An arginine stands in a loop of the target, just ahead of a helix, offering a binder a positive charge, a long aliphatic stalk and a backbone available for hydrogen bonding. The target is a DUF1311 domain-containing protein from Acinetobacter, and the binder is a helical minibinder of 92 residues. Every structure and every change in binding described here comes from a computational prediction, and none has been observed in an experiment.

Target sequence: MKKIVLLGICLASSLTFAAGQDTDACNELADLAAAVMQQRQDGVPLETQERIALEFEDESKALYEEIVQASYEQPIYRTDLVKQQSVEKIRKQYFELCMAAEKVH

Starting binder: SEEEEEELKELLIEFVDLVMFYLKNDDEEVKEFLEKEMKKTIKNIAKLAPSKEDLKSLLLNVMEEEYPGDSNKKLKEAVLEFFEKLWKKVLQ

Co-folded model of the target and the binder:
Amino acid sequence: MKKIVLLGICLASSLTFAAGQDTDACNELADLAAAVMQQRQDGVPLETQERIALEFEDESKALYEEIVQASYEQPIYRTDLVKQQSVEKIRKQYFELCMAAEKVH
Amino acid sequence: SEEEEEELKELLIEFVDLVMFYLKNDDEEVKEFLEKEMKKTIKNIAKLAPSKEDLKSLLLNVMEEEYPGDSNKKLKEAVLEFFEKLWKKVLQ
Repeated sequence: MKKIVLLGICLASSLTFAAGQDTDACNELADLAAAVMQQRQDGVPLETQERIALEFEDESKALYEEIVQASYEQPIYRTDLVKQQSVEKIRKQYFELCMAAEKVH
Repeated sequence: SEEEEEELKELLIEFVDLVMFYLKNDDEEVKEFLEKEMKKTIKNIAKLAPSKEDLKSLLLNVMEEEYPGDSNKKLKEAVLEFFEKLWKKVLQ
């Protein structure tokens, strides 16, 4: 889990988080948000996310920190069903935010 | 039986989780899904339990074990409110 997430973050960071680009970019942002929430639900401490955030710069760092804040405001749920729903909900949230930003020109 | 008691406890924990996420989420599609799952969970709980009053006592015990203290008072109140409402809808 933790090693897979670090690899996913490295891959996502190579794609530049330019909000509102296209569906592929918005899916990648949504996948990043889902990965962070999955880590929260797996019990990864906030300190770990704060260290990961240092690998990002400027707008990417601000966005990552926002995702972390949104994820860590949720409790760690006890059941797999609700854990999965919390991950899917934040994925949908960031996808929709990303797609909405693309439409505002 | 011991298996039925463990299954009942797991269902009660699931019900608490569903209520908690419902309260922390404002997406209407997600809320609709969660309410449907709450009703399904209540239905499964009813198959294993002898009475509503025994279930309320057990639910409160599960909540105190999993979410102790006054900081969870509003969660406990909300869980009981949803339990009462949905019990009536599912079993009447």

The arginine is R78. Its loop also includes Q74, P75, Y77 and T79, and the following helix presents L81, V82, Q85, S86, K89 and K92. The binder lays its first helix across this surface, with help from its second helix and from residues around the end of its third. Each trial makes one or more replacements in the running best, which at first is the starting binder.

Trial 1 makes N25R, and the binding call is a predicted large weakening relative to the running best. The binder's N25 sits in the loop after the first helix, against the target's K89. With arginine there, the complex cannot be modelled reliably, so no new contacts can be read. A plausible cause is that a long, positive side chain is repelled by the lysine it must lie beside.

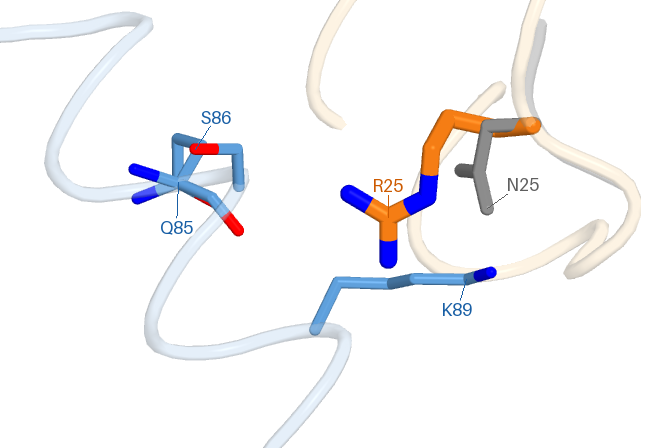
N25R laid onto the earlier design's pose near the target's Q85, S86 and K89, with the old side chain gray, the new one orange and target residues blue. The close-ups each come from a single predicted structure, whose polar contacts are dashed; only those that persist from model to model count as bonds in the text.

In trial 2, F21Q is predicted to reduce binding sharply. The binder's F21, on the first helix, rests among the target's Y77, V82, Q85, S86 and K89, spanning loop and helix. The glutamine variant has no dependable placement on the target. Its polar amide is probably a poor substitute for a ring that covers aromatic and aliphatic surface.

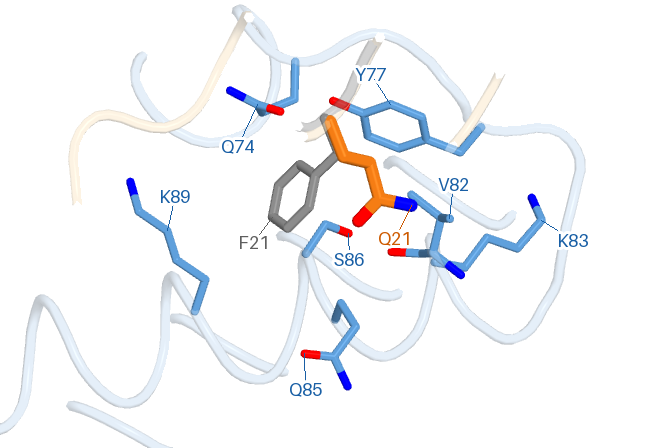
F21Q laid onto the earlier design's pose, with the target's Y77, V82, Q85, S86 and K89.

With D27N and F33M together in trial 3, predicted binding comes out far weaker than for the running best. The binder's loop residue D27 forms a salt bridge with the target's K92, which the neutral asparagine only grazes. On the binder's second helix, F33 touches the target's L81 and Q85, whereas methionine keeps only Q85. The binder's Y67 also leaves R78. Lost charge pairing and lost packing could both contribute, and this trial cannot separate them.

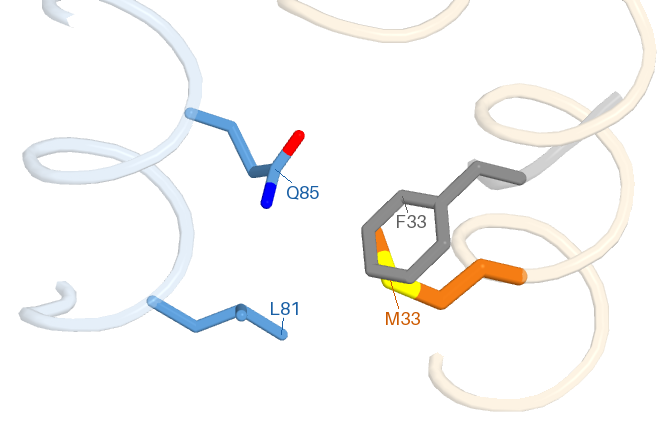
F33M beside the target's L81 and Q85.

Trial 4 makes L18Y, and the call is weakened binding in the prediction. L18, on the binder's first helix, meets the target's V82. Tyrosine keeps that contact and reaches L81 too, but the binder's Y67 loses touch with R78. The larger ring may shift the binder's seating, so reaching more of the target locally need not improve the whole interface.

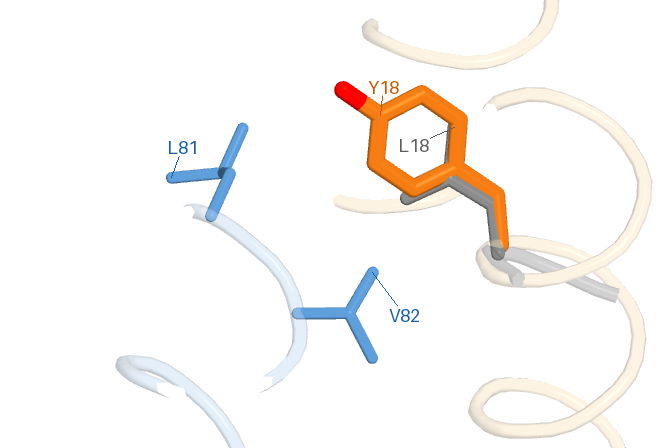
L18Y beside the target's L81 and V82.

In trial 5, F33H is predicted to boost binding. The binder's phenylalanine lies against the target's L81 and Q85, while histidine forms a hydrogen bond with Q85. Around L81, the binder's E37 drops out and its E14 moves in. Histidine keeps a flat ring but adds nitrogens that can pair with an amide, which plausibly suits this partly polar spot. F33H is carried forward.

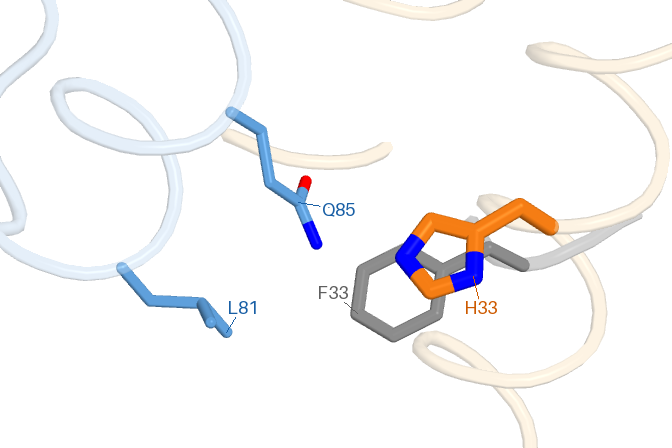
F33H beside the target's L81 and Q85.

With V30L and E65S in trial 6, predicted binding comes out stronger than for the running best. V30, on the binder's second helix, scarcely reaches the target's K89, and the longer leucine settles against it. Lysine has a hydrocarbon stalk beneath its charge, so it can be a good partner for a nonpolar side chain. Position 65, on the binder's third helix, makes no lasting contact with the target as either glutamate or serine. The leucine offers the more visible explanation, but the gain belongs to the pair, and both replacements are carried forward.

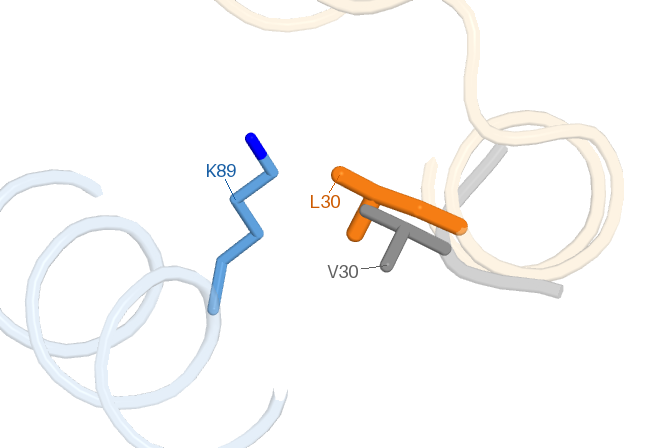
V30L beside the target's K89.

Trial 7 makes F21Y, and the predicted call is weakened binding relative to the running best. Like the binder's phenylalanine, tyrosine touches the target's Y77, V82, Q85 and S86. It adds a hydrogen bond to the backbone of Q85 but gives up K89. Accommodating the hydroxyl, and stripping water from it, may cost more than the new bond returns.

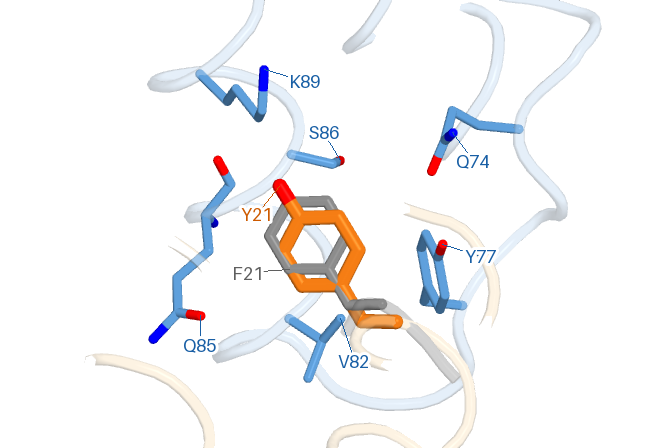
F21Y among the target's Y77, V82, Q85, S86 and K89.

In trial 8, D17E is predicted to reduce binding. D17, on the binder's first helix, nestles against the target's Y77, R78, T79 and V82, hydrogen bonding to the backbone of R78 and T79 and to the T79 side chain. Glutamate keeps all of this, and the changes appear elsewhere. The binder's E14, L18 and L34 gain contacts with T79, L81 and Q85 respectively. Meanwhile its M20 leaves P75, and the backbones of its K24 and E66 lose hydrogen bonds to Q74 and R78. The extra methylene seems to preserve the local bonds by displacing the binder from the rest of the loop.

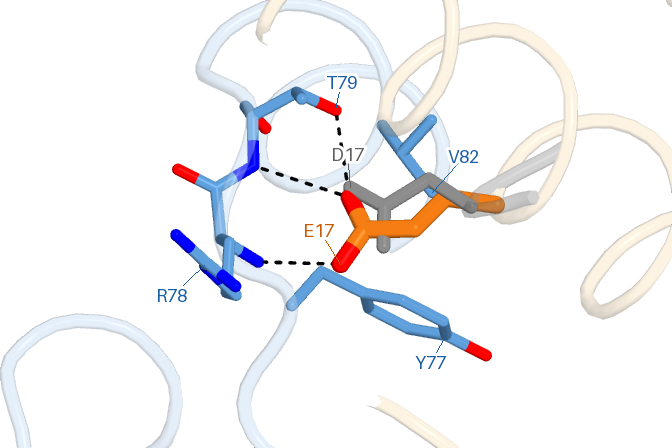
D17E beside the target's Y77, R78, T79 and V82.

With D17H in trial 9, predicted binding comes out far weaker than for the running best. The binder's aspartate is bonded into the target's loop at R78 and T79, but the histidine variant yields no trustworthy arrangement of the complex. A compact carboxylate is well suited to accepting hydrogen bonds from neighbouring backbone NH groups, and a bulkier, mostly neutral ring probably cannot copy that geometry.

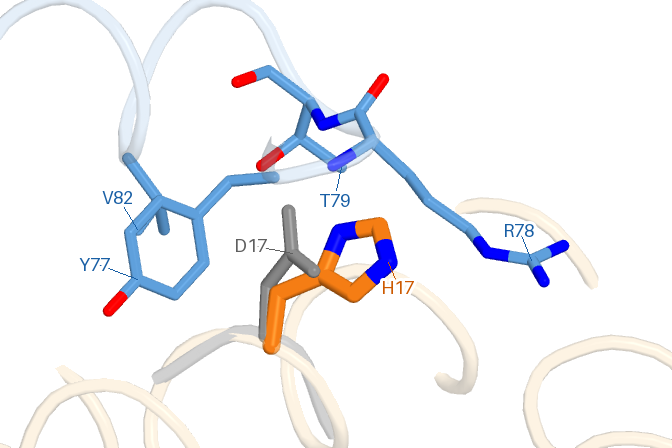
D17H laid onto the earlier design's pose, with the target's Y77, R78, T79 and V82.

Trial 10 makes K24I, for which the computed call is weakened binding. K24, at the end of the binder's first helix, leans on the target's P75 and uses its own backbone to hydrogen bond with Q74. Isoleucine keeps the proline contact but loses the bond. Branching close to the main chain may disturb the local geometry, which is one way a side chain can affect a bond it does not itself make.

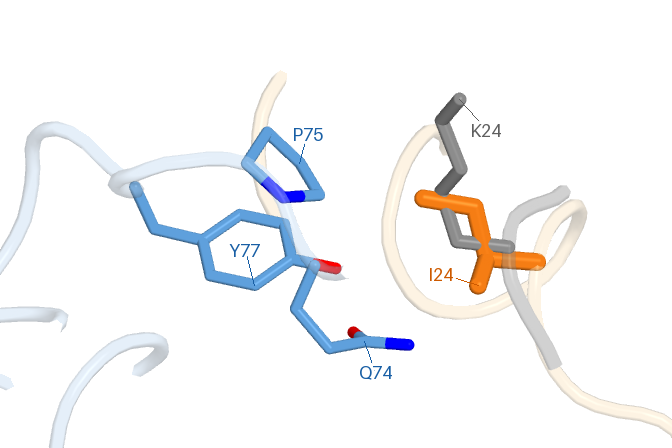
K24I beside the target's Q74, P75 and Y77.

In trial 11, F21Q, now made in a binder carrying H33, L30 and S65, is predicted to reduce binding greatly. The phenylalanine's contacts from the target's Y77 across to K89 again give way to a complex that cannot be placed with any certainty. The replacements accepted so far evidently do not compensate for an amide at this position.

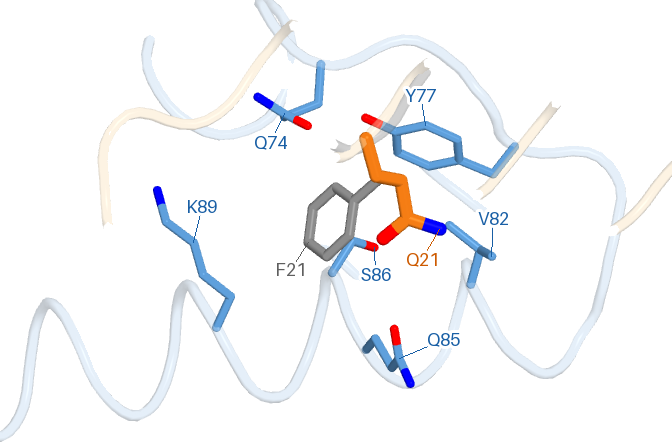
F21Q laid onto the earlier design's pose, with the target's Y77, V82, Q85, S86 and K89.

With D17Y and F21I in trial 12, predicted binding comes out much weaker than for the running best. The pair removes both the binder's carboxylate at the R78 and T79 backbone and its ring between Y77 and the target helix, and no reliable model of the complex results. Tyrosine at 17 could be enough, judging by histidine there, so we learn little about isoleucine at 21.

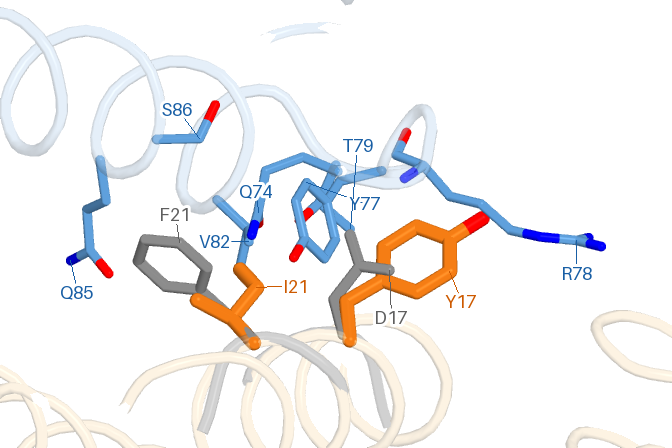
D17Y and F21I laid onto the earlier design's pose, with the target's Y77, R78, T79, V82, Q85 and S86.

Trial 13 makes E14N, and the predicted call is weakened binding relative to the running best. E14, on the binder's first helix, currently lies against the target's L81. Asparagine instead touches T79 and hydrogen bonds to it. The shorter polar side chain leaves the leucine, and covering that nonpolar surface may be worth more than the bond gained.

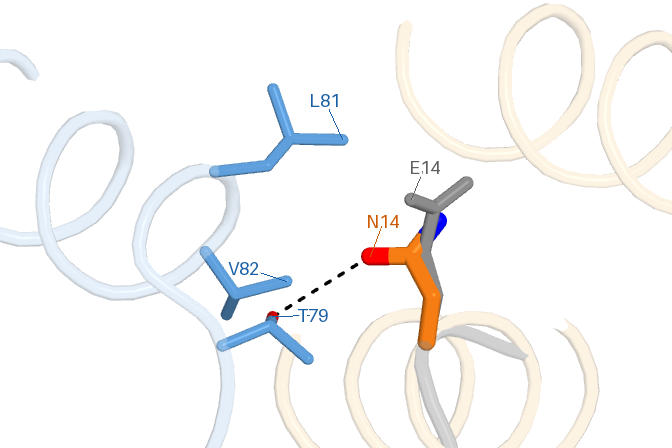
E14N beside the target's T79, L81 and V82.

In trial 14, F21M is predicted to leave binding essentially unaltered. Methionine keeps the phenylalanine's contacts with the target's Y77, V82, Q85 and S86, though not K89. Elsewhere, the binder's I13 gains contact with T79 and its H33 rests against Q85. This suggests that a sizeable, flexible nonpolar side chain can stand in for the aromatic ring. With no clear gain, the running best keeps F21.

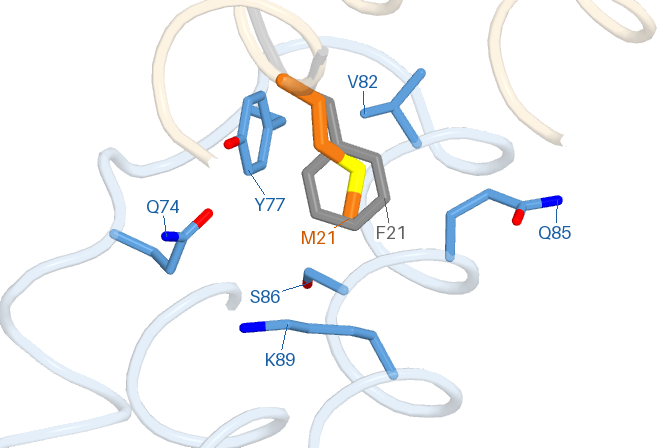
F21M among the target's Y77, V82, Q85, S86 and K89.

With L30I in trial 15, predicted binding comes out weaker than for the running best. Both isomers touch the target's K89, but with isoleucine the binder loses the hydrogen bond from N25 to K89 and the one from the K24 backbone to Q74. Shape appears to matter here: branching nearer the backbone may nudge the neighbouring turn of the binder out of position.

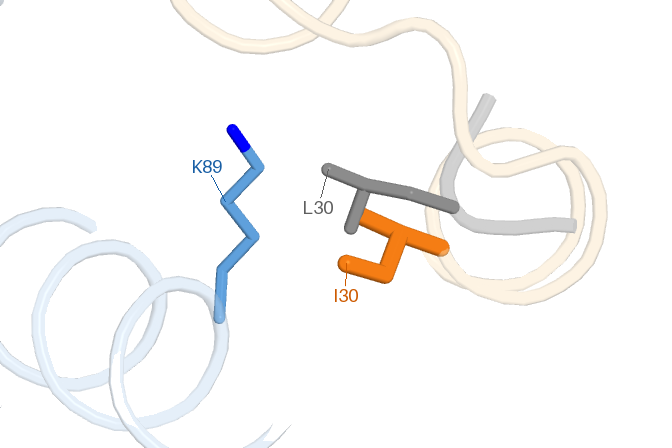
L30I beside the target's K89.

Trial 16 combines D17V and E66Y, and the call is a large predicted weakening. Valine has no side-chain group to reproduce the binder's hydrogen bonds with the target's R78 and T79. Tyrosine removes the charge of E66, on the binder's third helix, which holds R78 through both a salt bridge and a backbone hydrogen bond. The modelled complex is too uncertain to show new contacts. Both replacements affect the grip on the same loop, and neither can be blamed alone.

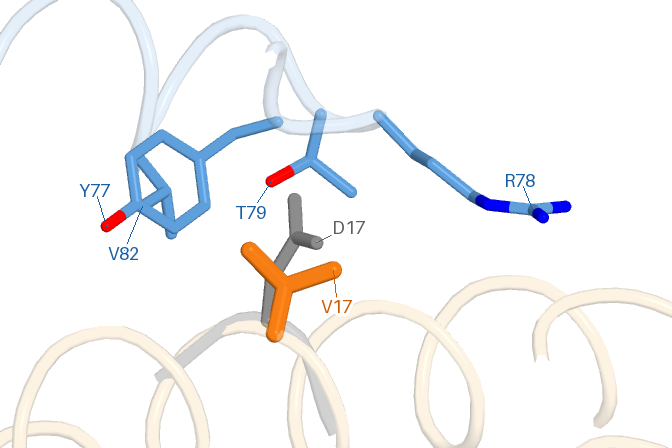
D17V laid onto the earlier design's pose, with the target's Y77, R78, T79 and V82.

In trial 17, E14L is predicted to boost binding. The binder's glutamate touches the target's L81, whereas leucine lies against both L81 and T79. The gain comes even though the salt bridge between the binder's E66 and R78 is lost. Taken with the asparagine result, this suggests that the patch favors nonpolar cover for its leucine and its threonine methyl group. E14L is carried forward.

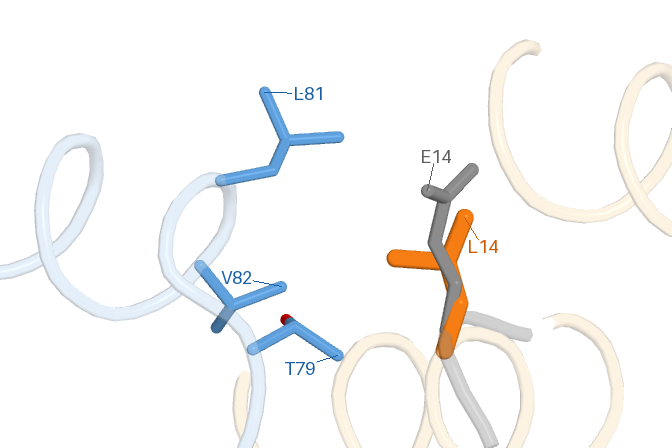
E14L beside the target's T79, L81 and V82.

With F21A in trial 18, predicted binding comes out weaker than for the running best. Alanine retains the target's Y77 but cannot reach V82, Q85, S86 or K89. The binder's N25 gains a hydrogen bond to Q74 and its E66 regains the salt bridge with R78, apparently without making up for the vacated space. The loss is milder than with glutamine, albeit in a different background, hinting that a misplaced polar group costs more here than a gap.

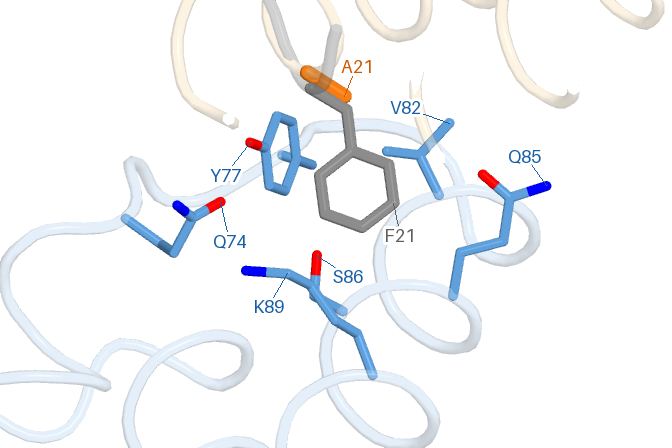
F21A among the target's Y77, V82, Q85, S86 and K89.

Trial 19 combines D17E and F21H, and the computed call is greatly weakened binding. Glutamate again keeps the aspartate's contacts with the target's loop. Histidine hydrogen bonds to Y77 and touches Y77, V82 and S86, but loses Q85 and K89. The binder's I13 leaves R78, while its E66 recovers the salt bridge there. D17E alone brought a smaller predicted loss in an earlier background, so the polar ring probably adds to the penalty, though F21H is never tested by itself.

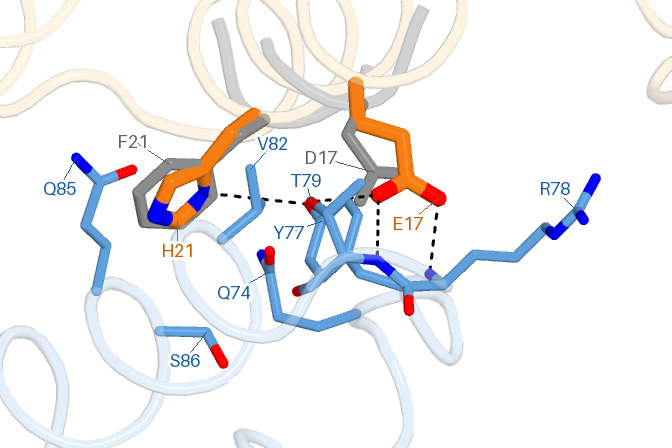
D17E and F21H with the target's Y77, R78, T79, V82, Q85 and S86.

The best design overall is the one from trial 17, carrying E14L, V30L, F33H and E65S. Its predicted binding is far stronger than that of the starting binder, and its interface is modelled with confidence.

Final binder: SEEEEEELKELLILFVDLVMFYLKNDDEELKEHLEKEMKKTIKNIAKLAPSKEDLKSLLLNVMESEYPGDSNKKLKEAVLEFFEKLWKKVLQ

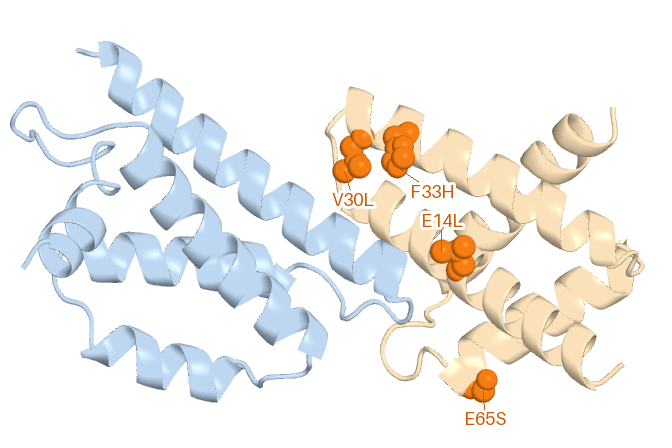
The whole final complex, with the target pale blue, the binder pale orange and the side chains that differ from the start as orange spheres.

What the predictions favor against this target is a precise polar anchor with nonpolar side chains on either side. The anchor is aspartate at binder position 17, bonded to the target's R78 and T79 backbone, where even glutamate fares worse. Position 21 calls for a large nonpolar side chain, phenylalanine or methionine, between the target's Y77 and its helix. Leucine is favored at 14, over T79 and L81, at 18, against V82, and at 30, along K89. At the margins, the predictions favor keeping K24 by Q74 and P75 and keeping N25 by K89, while the binder's I13, E66, Y67 and D70 surround R78, with D70 supplying the final salt bridge. Histidine is preferred to phenylalanine at 33, although its bond to Q85 is not a steady feature of the final model.

The predictions argue against arginine next to the target's K89, polar or very small side chains at binder position 21, tyrosine at 18, and isoleucine at 24 or 30. They also advise against trading nonpolar contact for a hydrogen bond without checking what the rest of the interface gives up.